# Recognising dephospho-CoA kinase with a helical minibinder

A surface that mixes charge with hydrocarbon asks two things of a ligand: to cover the nonpolar patches, and to leave the neighbouring polar groups with either water or a suitable partner. Bacterial dephospho-CoA kinase presents such a surface, with leucines and isoleucines set among arginines, histidines and carboxylates. The binder studied here has 75 residues in three helices.

Target: MRYTVALTGGIGSGKSTVADAFADLGITVIDADIIARQMVEPGQPALNAIAEHFGSELIAADGTLRRRALRERIFSHPEEKAWLNALLHPLIQQETQRQFQQATSPYVLWVVPLLVENRLYQKANRVLVVDVTPETQLIRTMQRDDVTREHVEHILAAQATREARLAVADDVIDNNGAPDAIASDVARLHASYLKLASQFVSQEKP

Starting binder: QTAAQLEMQIAIELAAILPDPEDLEDVYAIIAAQAQLADPGISPAERRRLRRILAYLVRYLRRKLRRRARRRARQ

Predicted complex (target, then binder):
């Protein structure tokens, strides 16, 4: 079992910027969103099962899944959402386990957007929170997604509070600044995680 | 295993049903509200608040999807 650092943060916090910085240092990043997208790419068995179940109109001319059309089908037909979950859930779980098992970096970064809300923080050896102020979340999300302040406020109200995220954090990266401003924090935490990972391996070996 | 199953359910809903990044946060917010509502320890007032937020987010996403479908049909 490899030392695992869970990475989380709220909407607009810049989790991907931090994750990319760790990947640039050679750390395996395990991200269930990326895995789930990969499981339905052309050539995957799940895409064939989706076409058989929902019909070939969900497959574009280039062989890719018409994801927006599938989303409308699922939101309108709860039984089809259940079918799709039953198909994909075991495949995503198997691929996630495979990536954990085959990782060669000293520790892995596990990206978990809803870590706090789903109470997943006890599954990791260390919790890293990418932290920004609510005002930064509002500004970045409104600009990125071209949505109203009111809409972003509803999203913030649905997610764990900043205080709840910080309460479970072992480490925090402040990402209110420019994207390249986090480099020294990432380097410092990387050195710390290498040490923690080395200590973890020594304790697990018989 | 329960926590891993829940995390995978979130990933399935996000990746399998959302073709672009701008919808991802709307789906995350819906799932976050649902996860908090599943906690039997929240107060009745908090449960009512989360239900109103969830209802808003679901209506918003459905309206956005319908608007996109109508635009495509007119082209």
């Amino acid at each position: 079992m490899r030392y695992t650092v869970a990475l989380t943060g709220g909407i607009g916090s810049g989790k991907s910027t931090v994750a990319d910085a760790f990947a640039d240092l050679g750390i395996t990043v395990i991200d269930a969103d990326i895995i789930a997208r990969q499981m339905v790419e052309p050539g995957q068995p799940a895409l064939n099962a989706i076409a058989e179940h929902f019909g070939s109109e969900l497959i574009a001319a280039d062989g890719t899944l018409r994801r927006r059309a599938l989303r409308e089908r699922i939101f309108s037909h709860p039984e089809e959402k259940a079918w799709l979950n039953a198909l994909l859930h075991p495949l995503i779980q198997q691929e996630t386990q495979r990536q954990f098992q085959q990782a060669t970096s000293p520790y892995v970064l596990w990206v978990v957007p809803l870590l706090v809300e789903n109470r997943l923080y006890q599954k990791a050896n260390r919790v890293l929170v990418v932290d920004v102020t609510p005002e930064t979340q509002l500004i970045r999300t409104m600009q990125r997604d071209d949505v109203t302040r009111e809409h972003v406020e509803h999203i913030l109200a649905a997610q764990a509070t900043r205080e709840a995220r910080l309460a479970v954090a072992d480490d925090v990266i402040d990402n209110n600044g420019a994207p390249d401003a986090i480099a020294s924090d990432v380097a410092r935490l990387h050195a710390s995680y290498l040490k923690l990972a080395s200590q973890f391996v020594s304790q697990e070996k018989p | 295993q329960t926590a891993a199953q829940l995390e995978m359910q979130i990933a399935i809903e996000l990746a399998a049903i959302l073709p672009d990044p701008e919808d991802l946060e709307d789906v995350y917010a819906i799932i976050a509200a649902q996860a908090q509502l599943a906690d039997p320890g929240i107060s009745p007032a908090e449960r009512r608040r989360l239900r109103r937020i969830l209802a808003y987010l679901v209506r918003y996403l459905r309206r956005k999807l319908r608007r996109r479908a109508r635009r495509r049909a007119r082209q």

All structures are computed, and every effect comes from comparing predicted interfaces rather than from measurement. Each design is made from, and judged against, the best binder so far, called the template.

## 1. Alanine 32 to valine

Binder Ala32, in helix 2, rests against the target's Glu117 and Gln159. When introduced into this binder, valine is predicted to impair binding severely.

Val32 meets the target's Leu114 and Glu117, while the binder's Asp20 and Asp23 lose their salt bridges to target Arg68 and Arg71. A branched side chain may be too bulky where the helix approaches so closely.

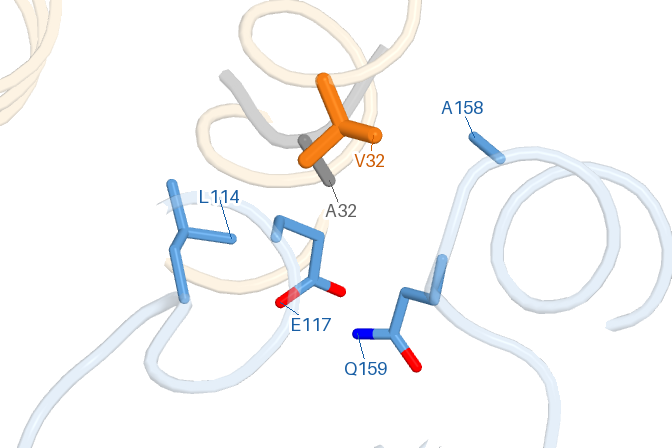
Alanine 32 to valine near target Leu114, Glu117 and Gln159, with the old side chain gray, the new one orange and target residues blue. Throughout, dashed lines are the polar contacts of just the one model drawn; the description keeps to bonds found in a majority of the models.

## 2. Leucine 6 to tyrosine

Binder Leu6, in helix 1, has no lasting contact with the target. The tyrosine variant's predicted binding parallels that of the template.

The ring finds no steady partner either, which probably explains the indifference. The salt bridge from binder Asp23 to target Arg71 disappears without evident cost. Leucine stays.

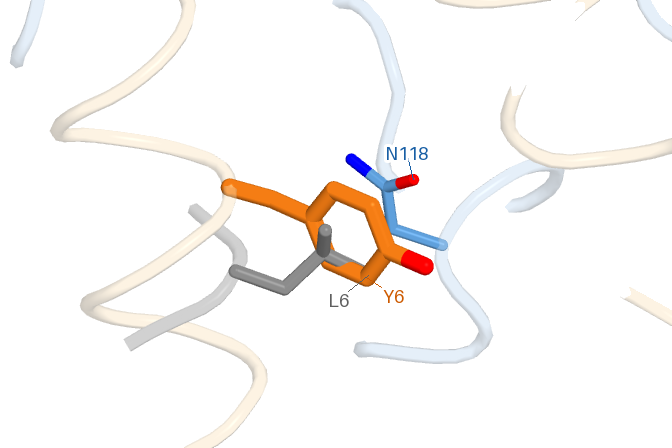
Leucine 6 to tyrosine, shown with target Asn118.

## 3. Alanine 33 to methionine, arginine 49 to lysine, tyrosine 56 to phenylalanine

Binder Ala33, in helix 2, grazes target Ala158. In helix 3, Arg49 hydrogen-bonds to the backbone of target Ala157, and Tyr56 lies against target His151 and His154, hydrogen-bonding to the former. On the matter of these three replacements, predicted binding suffers greatly.

No reliable arrangement of the complex emerges, so new contacts cannot be described. Loss of the tyrosine hydroxyl is one plausible cause, but cannot be separated from the other changes.

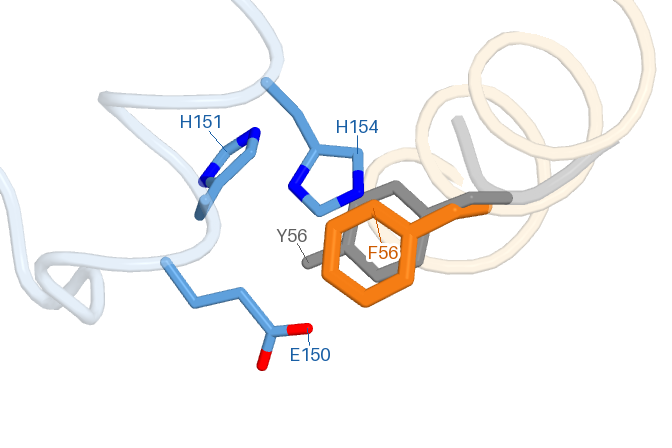
Tyrosine 56 to phenylalanine beside target Glu150, His151 and His154.

## 4. Glutamine 5 to threonine, leucine 18 to lysine, leucine 57 to phenylalanine

In the binder's first helix, Gln5 has no regular partner and Leu18 leans on target Arg71; in the third, Leu57 touches target His154. Modelling these replacements gives impaired binding.

The binder shifts. Thr5 remains free, Phe57 spreads over target His151, His154 and Ile155, and Lys18 comes up against target Arg37. Repulsion between those two positive side chains may contribute, though no replacement is tested alone.

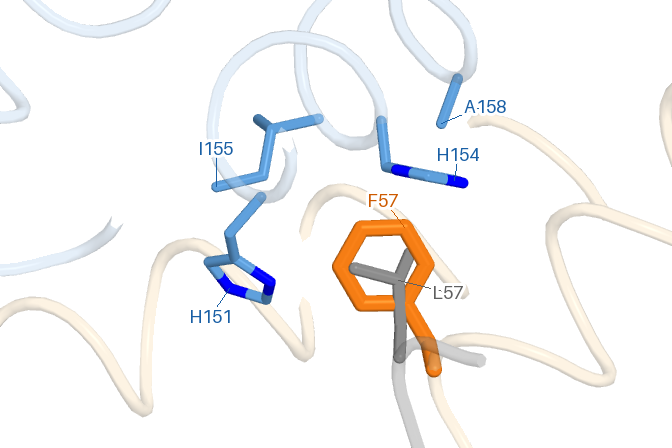
Leucine 57 to phenylalanine near target His151, His154 and Ile155.

## 5. Glutamate 13 to aspartate, leucine 18 to aspartate, leucine 57 to alanine

Binder Glu13, in helix 1, makes no persistent contact, while Leu18 and Leu57 touch target Arg71 and His154, respectively. With these replacements, the binder is predicted to hold the target far less tightly.

Asp18 forms a salt bridge with target Arg71, but Asp13 only brushes target Lys81, Asn85 and His89, and Ala57 loses touch. The new ion pair may be poor compensation for giving up two leucines, since charged groups must shed water to pair.

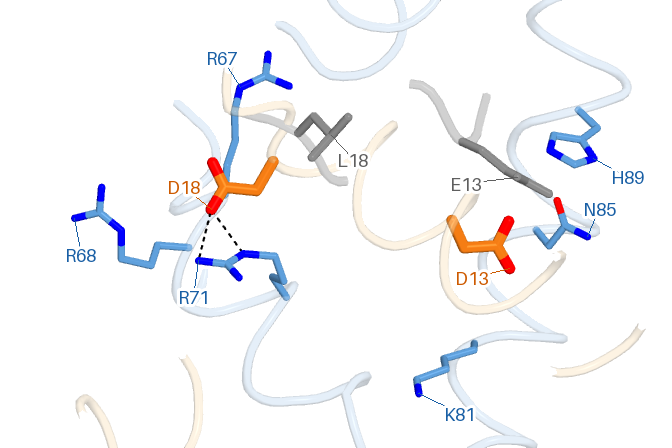
Leucine 18 to aspartate and glutamate 13 to aspartate, with target Arg71, Lys81, Asn85 and His89.

## 6. Isoleucine 12 to glutamine, glutamate 13 to glutamine, tyrosine 56 to asparagine

Binder Ile12, in helix 1, sits against target Ile92, next to the unengaged Glu13; Tyr56 contacts target His151 and His154. Predicted affinity after these replacements stands below that of the template.

The binder moves, losing its salt bridges to target Arg71 and Arg144. Gln13 reaches target Leu88, Gln12 scarcely meets the target's Ala32, and Asn56 keeps only target His154. Giving up a nonpolar contact and the bond to His151 could each be costly.

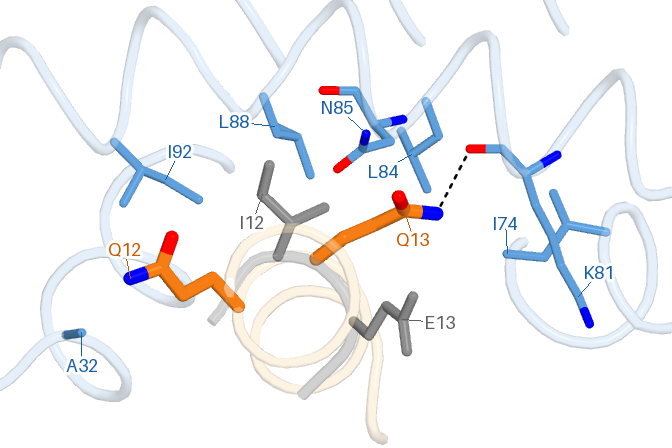
Glutamate 13 to glutamine and isoleucine 12 to glutamine, near target Ala32, Leu88 and Ile92.

## 7. Glutamine 5 to glutamate

Binder Gln5 lies near the start of helix 1, without a settled target contact. When introduced into this binder, glutamate has essentially no predicted effect on binding.

Glu5 is also unpaired, and its charge presumably stays in water. Glutamine is retained.

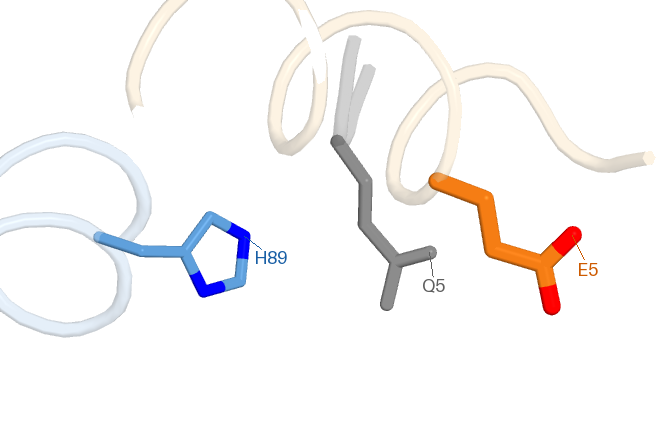
Glutamine 5 to glutamate, shown with target His89.

## 8. Glutamate 25 to leucine

Binder Glu25, in helix 2, touches target Ile11 and forms a salt bridge with target Arg144. The leucine variant's computed binding roughly matches the template's.

The binder resettles, with Leu25 against target Ile11, Thr141, Asp145 and Ile155. Broader packing seems to offset the lost ion pair, suggesting that charge is optional here. The template is unchanged.

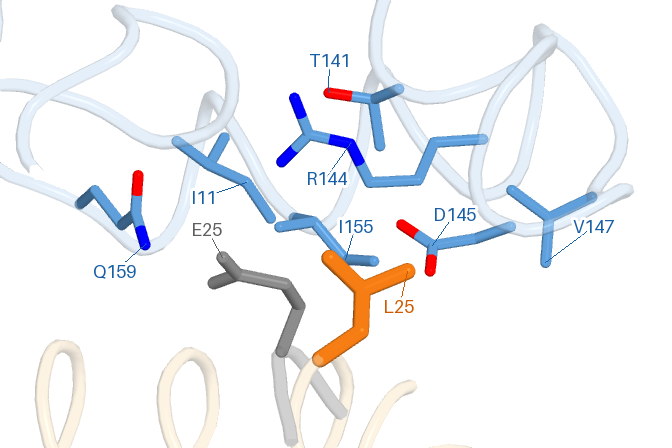
Glutamate 25 to leucine among target Ile11, Thr141, Arg144, Asp145 and Ile155.

## 9. Glutamine 5 to valine

This replacement puts a small nonpolar group in place of the binder's unengaged Gln5. On the matter of valine here, predicted binding is essentially unaffected.

Val5 makes no steady contact. In this template, side-chain chemistry at position 5 seems to matter little, and glutamine again stays.

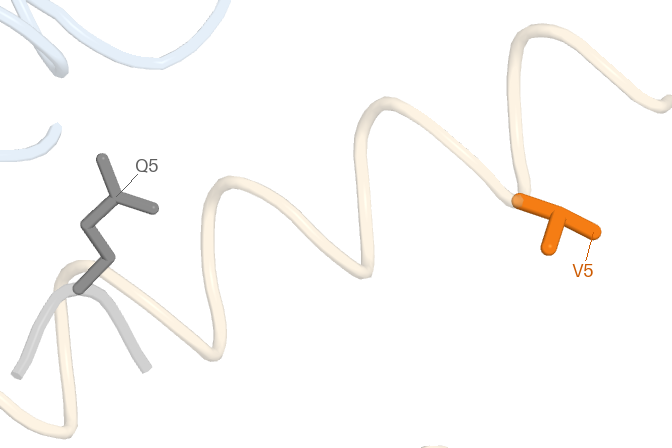
Glutamine 5 to valine, with the old binder laid onto the new pose and no target residue close enough to draw.

## 10. Glutamine 5 to methionine, leucine 18 to serine, alanine 32 to methionine

Binder Gln5 is free, Leu18 touches target Arg71, and Ala32 meets target Glu117 and Gln159. The model's verdict on these replacements is greatly impaired binding.

Met5 finds no partner. Ser18 hydrogen-bonds to target Arg71 and, through backbone, to Arg37, while Met32 extends over target Pro113, Leu114, Glu117 and Gln159. The added contacts do not explain the decline. Crowding at position 32 would agree with the valine result, although losing Leu18 may also matter.

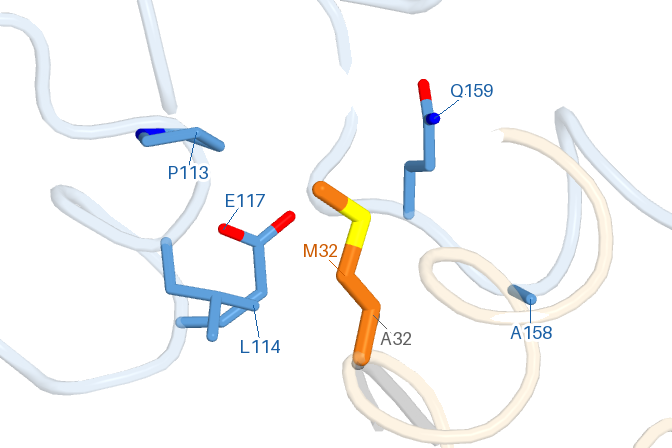
Alanine 32 to methionine beside target Pro113, Leu114, Glu117 and Gln159.

## 11. Glutamate 13 to glutamine, glutamate 25 to proline, glutamate 46 to lysine

Of these binder glutamates, only Glu25 engages the target, at Ile11 and Arg144; Glu13 in helix 1 and Glu46 in helix 3 have no steady partners. With the three replacements, the binder is predicted to bind more tightly, and it becomes the template.

The binder takes up a new position. Gln13 hydrogen-bonds to target His89 and touches Ile92, Pro25 keeps target Ile11 without the salt bridge, and Lys46 remains free. Helix 1 gains contacts, through Leu6 with target His89 and through Met8 with target Leu114 and Glu117.

Proline is often tolerated near the start of a helix and may help set this arrangement. No single replacement can claim the gain, however, and Gln13 also appears in the less favourable design 6.

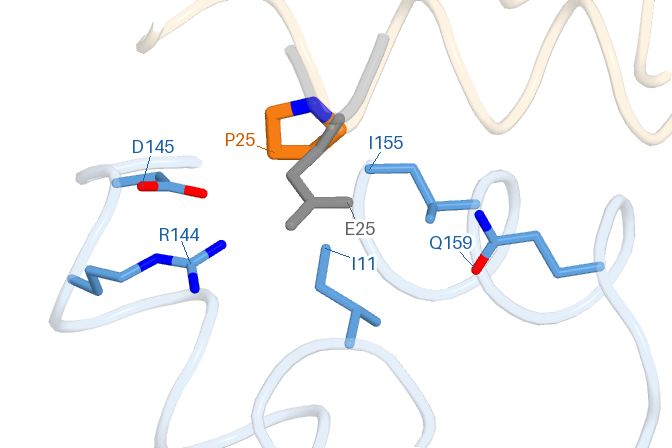
Glutamate 25 to proline near target Ile11, Arg144 and Asp145.

## 12. Alanine 29 to leucine

Binder Ala29, in helix 2, lies against target Ile155. Predicted affinity after its replacement by leucine stands far below that of the template.

Leu29 additionally reaches target Ala158 and Gln159, but binder Pro25 leaves target Ile11, and Leu18 loses a backbone hydrogen bond with target Arg71. The larger side chain probably acts as a wedge, disturbing the fit elsewhere.

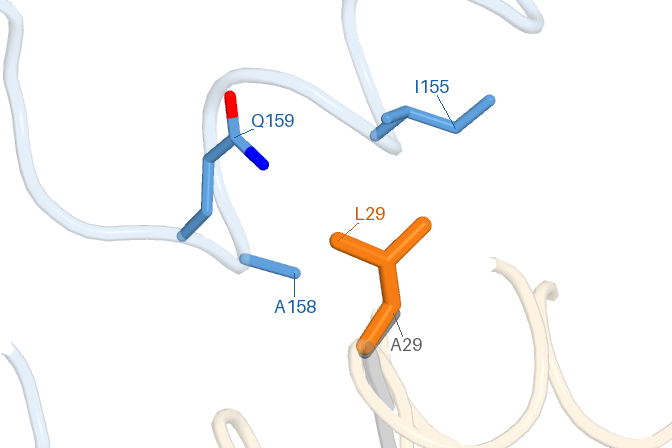
Alanine 29 to leucine beside target Ile155, Ala158 and Gln159.

## 13. Proline 19 to leucine

Binder Pro19, in the loop after helix 1, now only skims target Arg37 and Arg71. When introduced into this binder, leucine is predicted to improve binding, and it is carried forward.

Leu19 lies against target Arg71 and makes a backbone hydrogen bond with Arg37. Binder Ile17 also gains target Leu88, and Pro21 gains target Arg37. Removing the proline ring may let the loop settle, while leucine has the reach to cover the hydrocarbon portion of an arginine.

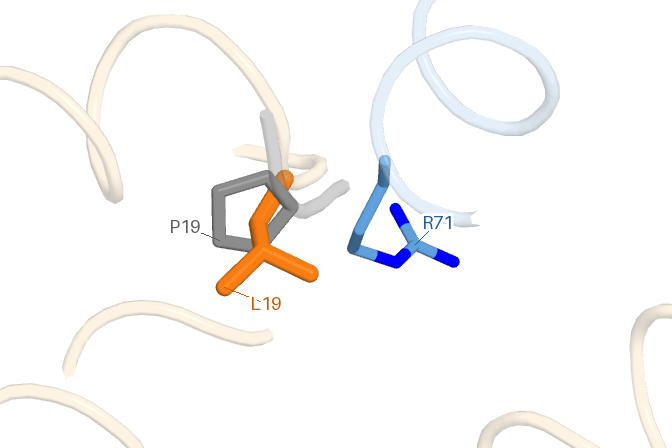
Proline 19 to leucine next to target Arg71.

## 14. Isoleucine 53 to valine

Binder Ile53, in helix 3, contacts target His154, Ala157 and Ala158. The valine variant's predicted binding is on a par with the template's.

Val53 keeps the same partners, so isoleucine's extra carbon appears dispensable. The template retains isoleucine.

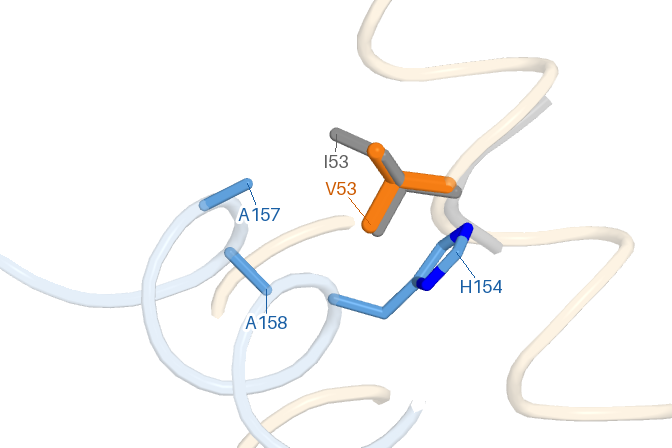
Isoleucine 53 to valine against target His154, Ala157 and Ala158.

## 15. Isoleucine 10 to valine, leucine 19 to valine, alanine 33 to tyrosine

Binder Ile10, in helix 1, touches target Asn85 and His89; Leu19 engages target Arg37 and Arg71; Ala33 just reaches target Ala158. On the matter of these replacements, predicted binding suffers.

Val10 keeps its partners, whereas Val19 preserves the backbone bond but loses target Arg71. Tyr33 lies across target His154, Ala157 and Ala158 and forms hydrogen bonds to the backbone there, yet binder Tyr28 loses packing against target Asp33 and Leu114. Either the shorter loop residue or added bulk on helix 2 could be responsible.

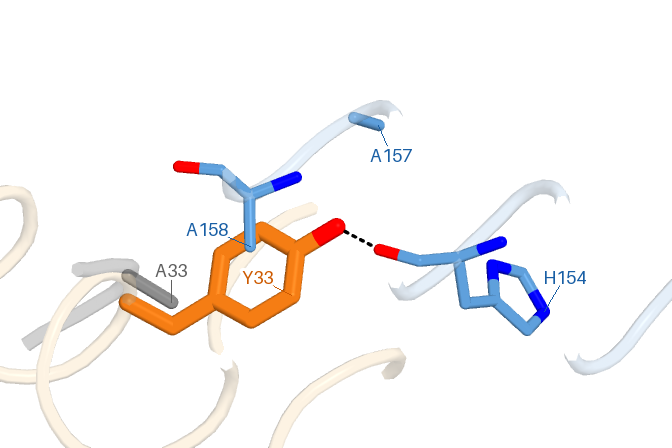
Alanine 33 to tyrosine near target His154, Ala157 and Ala158.

## What the site asks of a binder

The best binder is design 13, which combines Gln13, Leu19, Pro25 and Lys46. Its interface is modelled with confidence, and its predicted binding far exceeds that of the starting binder.

Final binder: QTAAQLEMQIAIQLAAILLDPEDLPDVYAIIAAQAQLADPGISPAKRRRLRRILAYLVRYLRRKLRRRARRRARQ

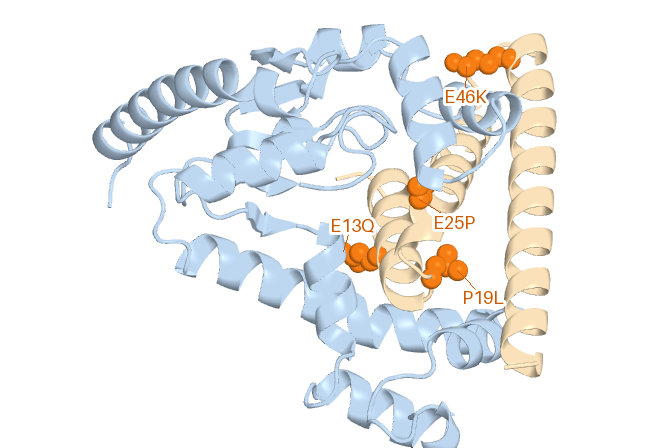
The final complex, with the target pale blue, the binder pale orange and side chains that differ from the start as orange spheres.

The predictions favour nonpolar side chains along helix 1 and the following loop. Binder Ile12 covers target Pro113 and Leu114, Ile17 meets Ala36, Val40 and Leu88, and Leu18 meets Leu70, Arg71 and Ile74. Leucine at 19 is the only replacement that improves predicted binding on its own. Neutral Gln13 provides a hydrogen bond to target His89.

On helix 2, the models favour alanine at 29 and 32, alongside Tyr28, which hydrogen-bonds to target Asp33 and covers Pro113 and Leu114. Position 25 touches target Ile11 and needs no charge. On helix 3, isoleucine or valine serves at 53, while Tyr56 and Leu57 lie against the target's histidines.

The clearest thing to avoid is added bulk at 29 or 32. Replacing Leu18, Ala33, Tyr56 or Leu57 also looks unfavourable, although each is changed only in combination. Throughout, the predictions reward a close fit of the helices more than extra contacts or salt bridges.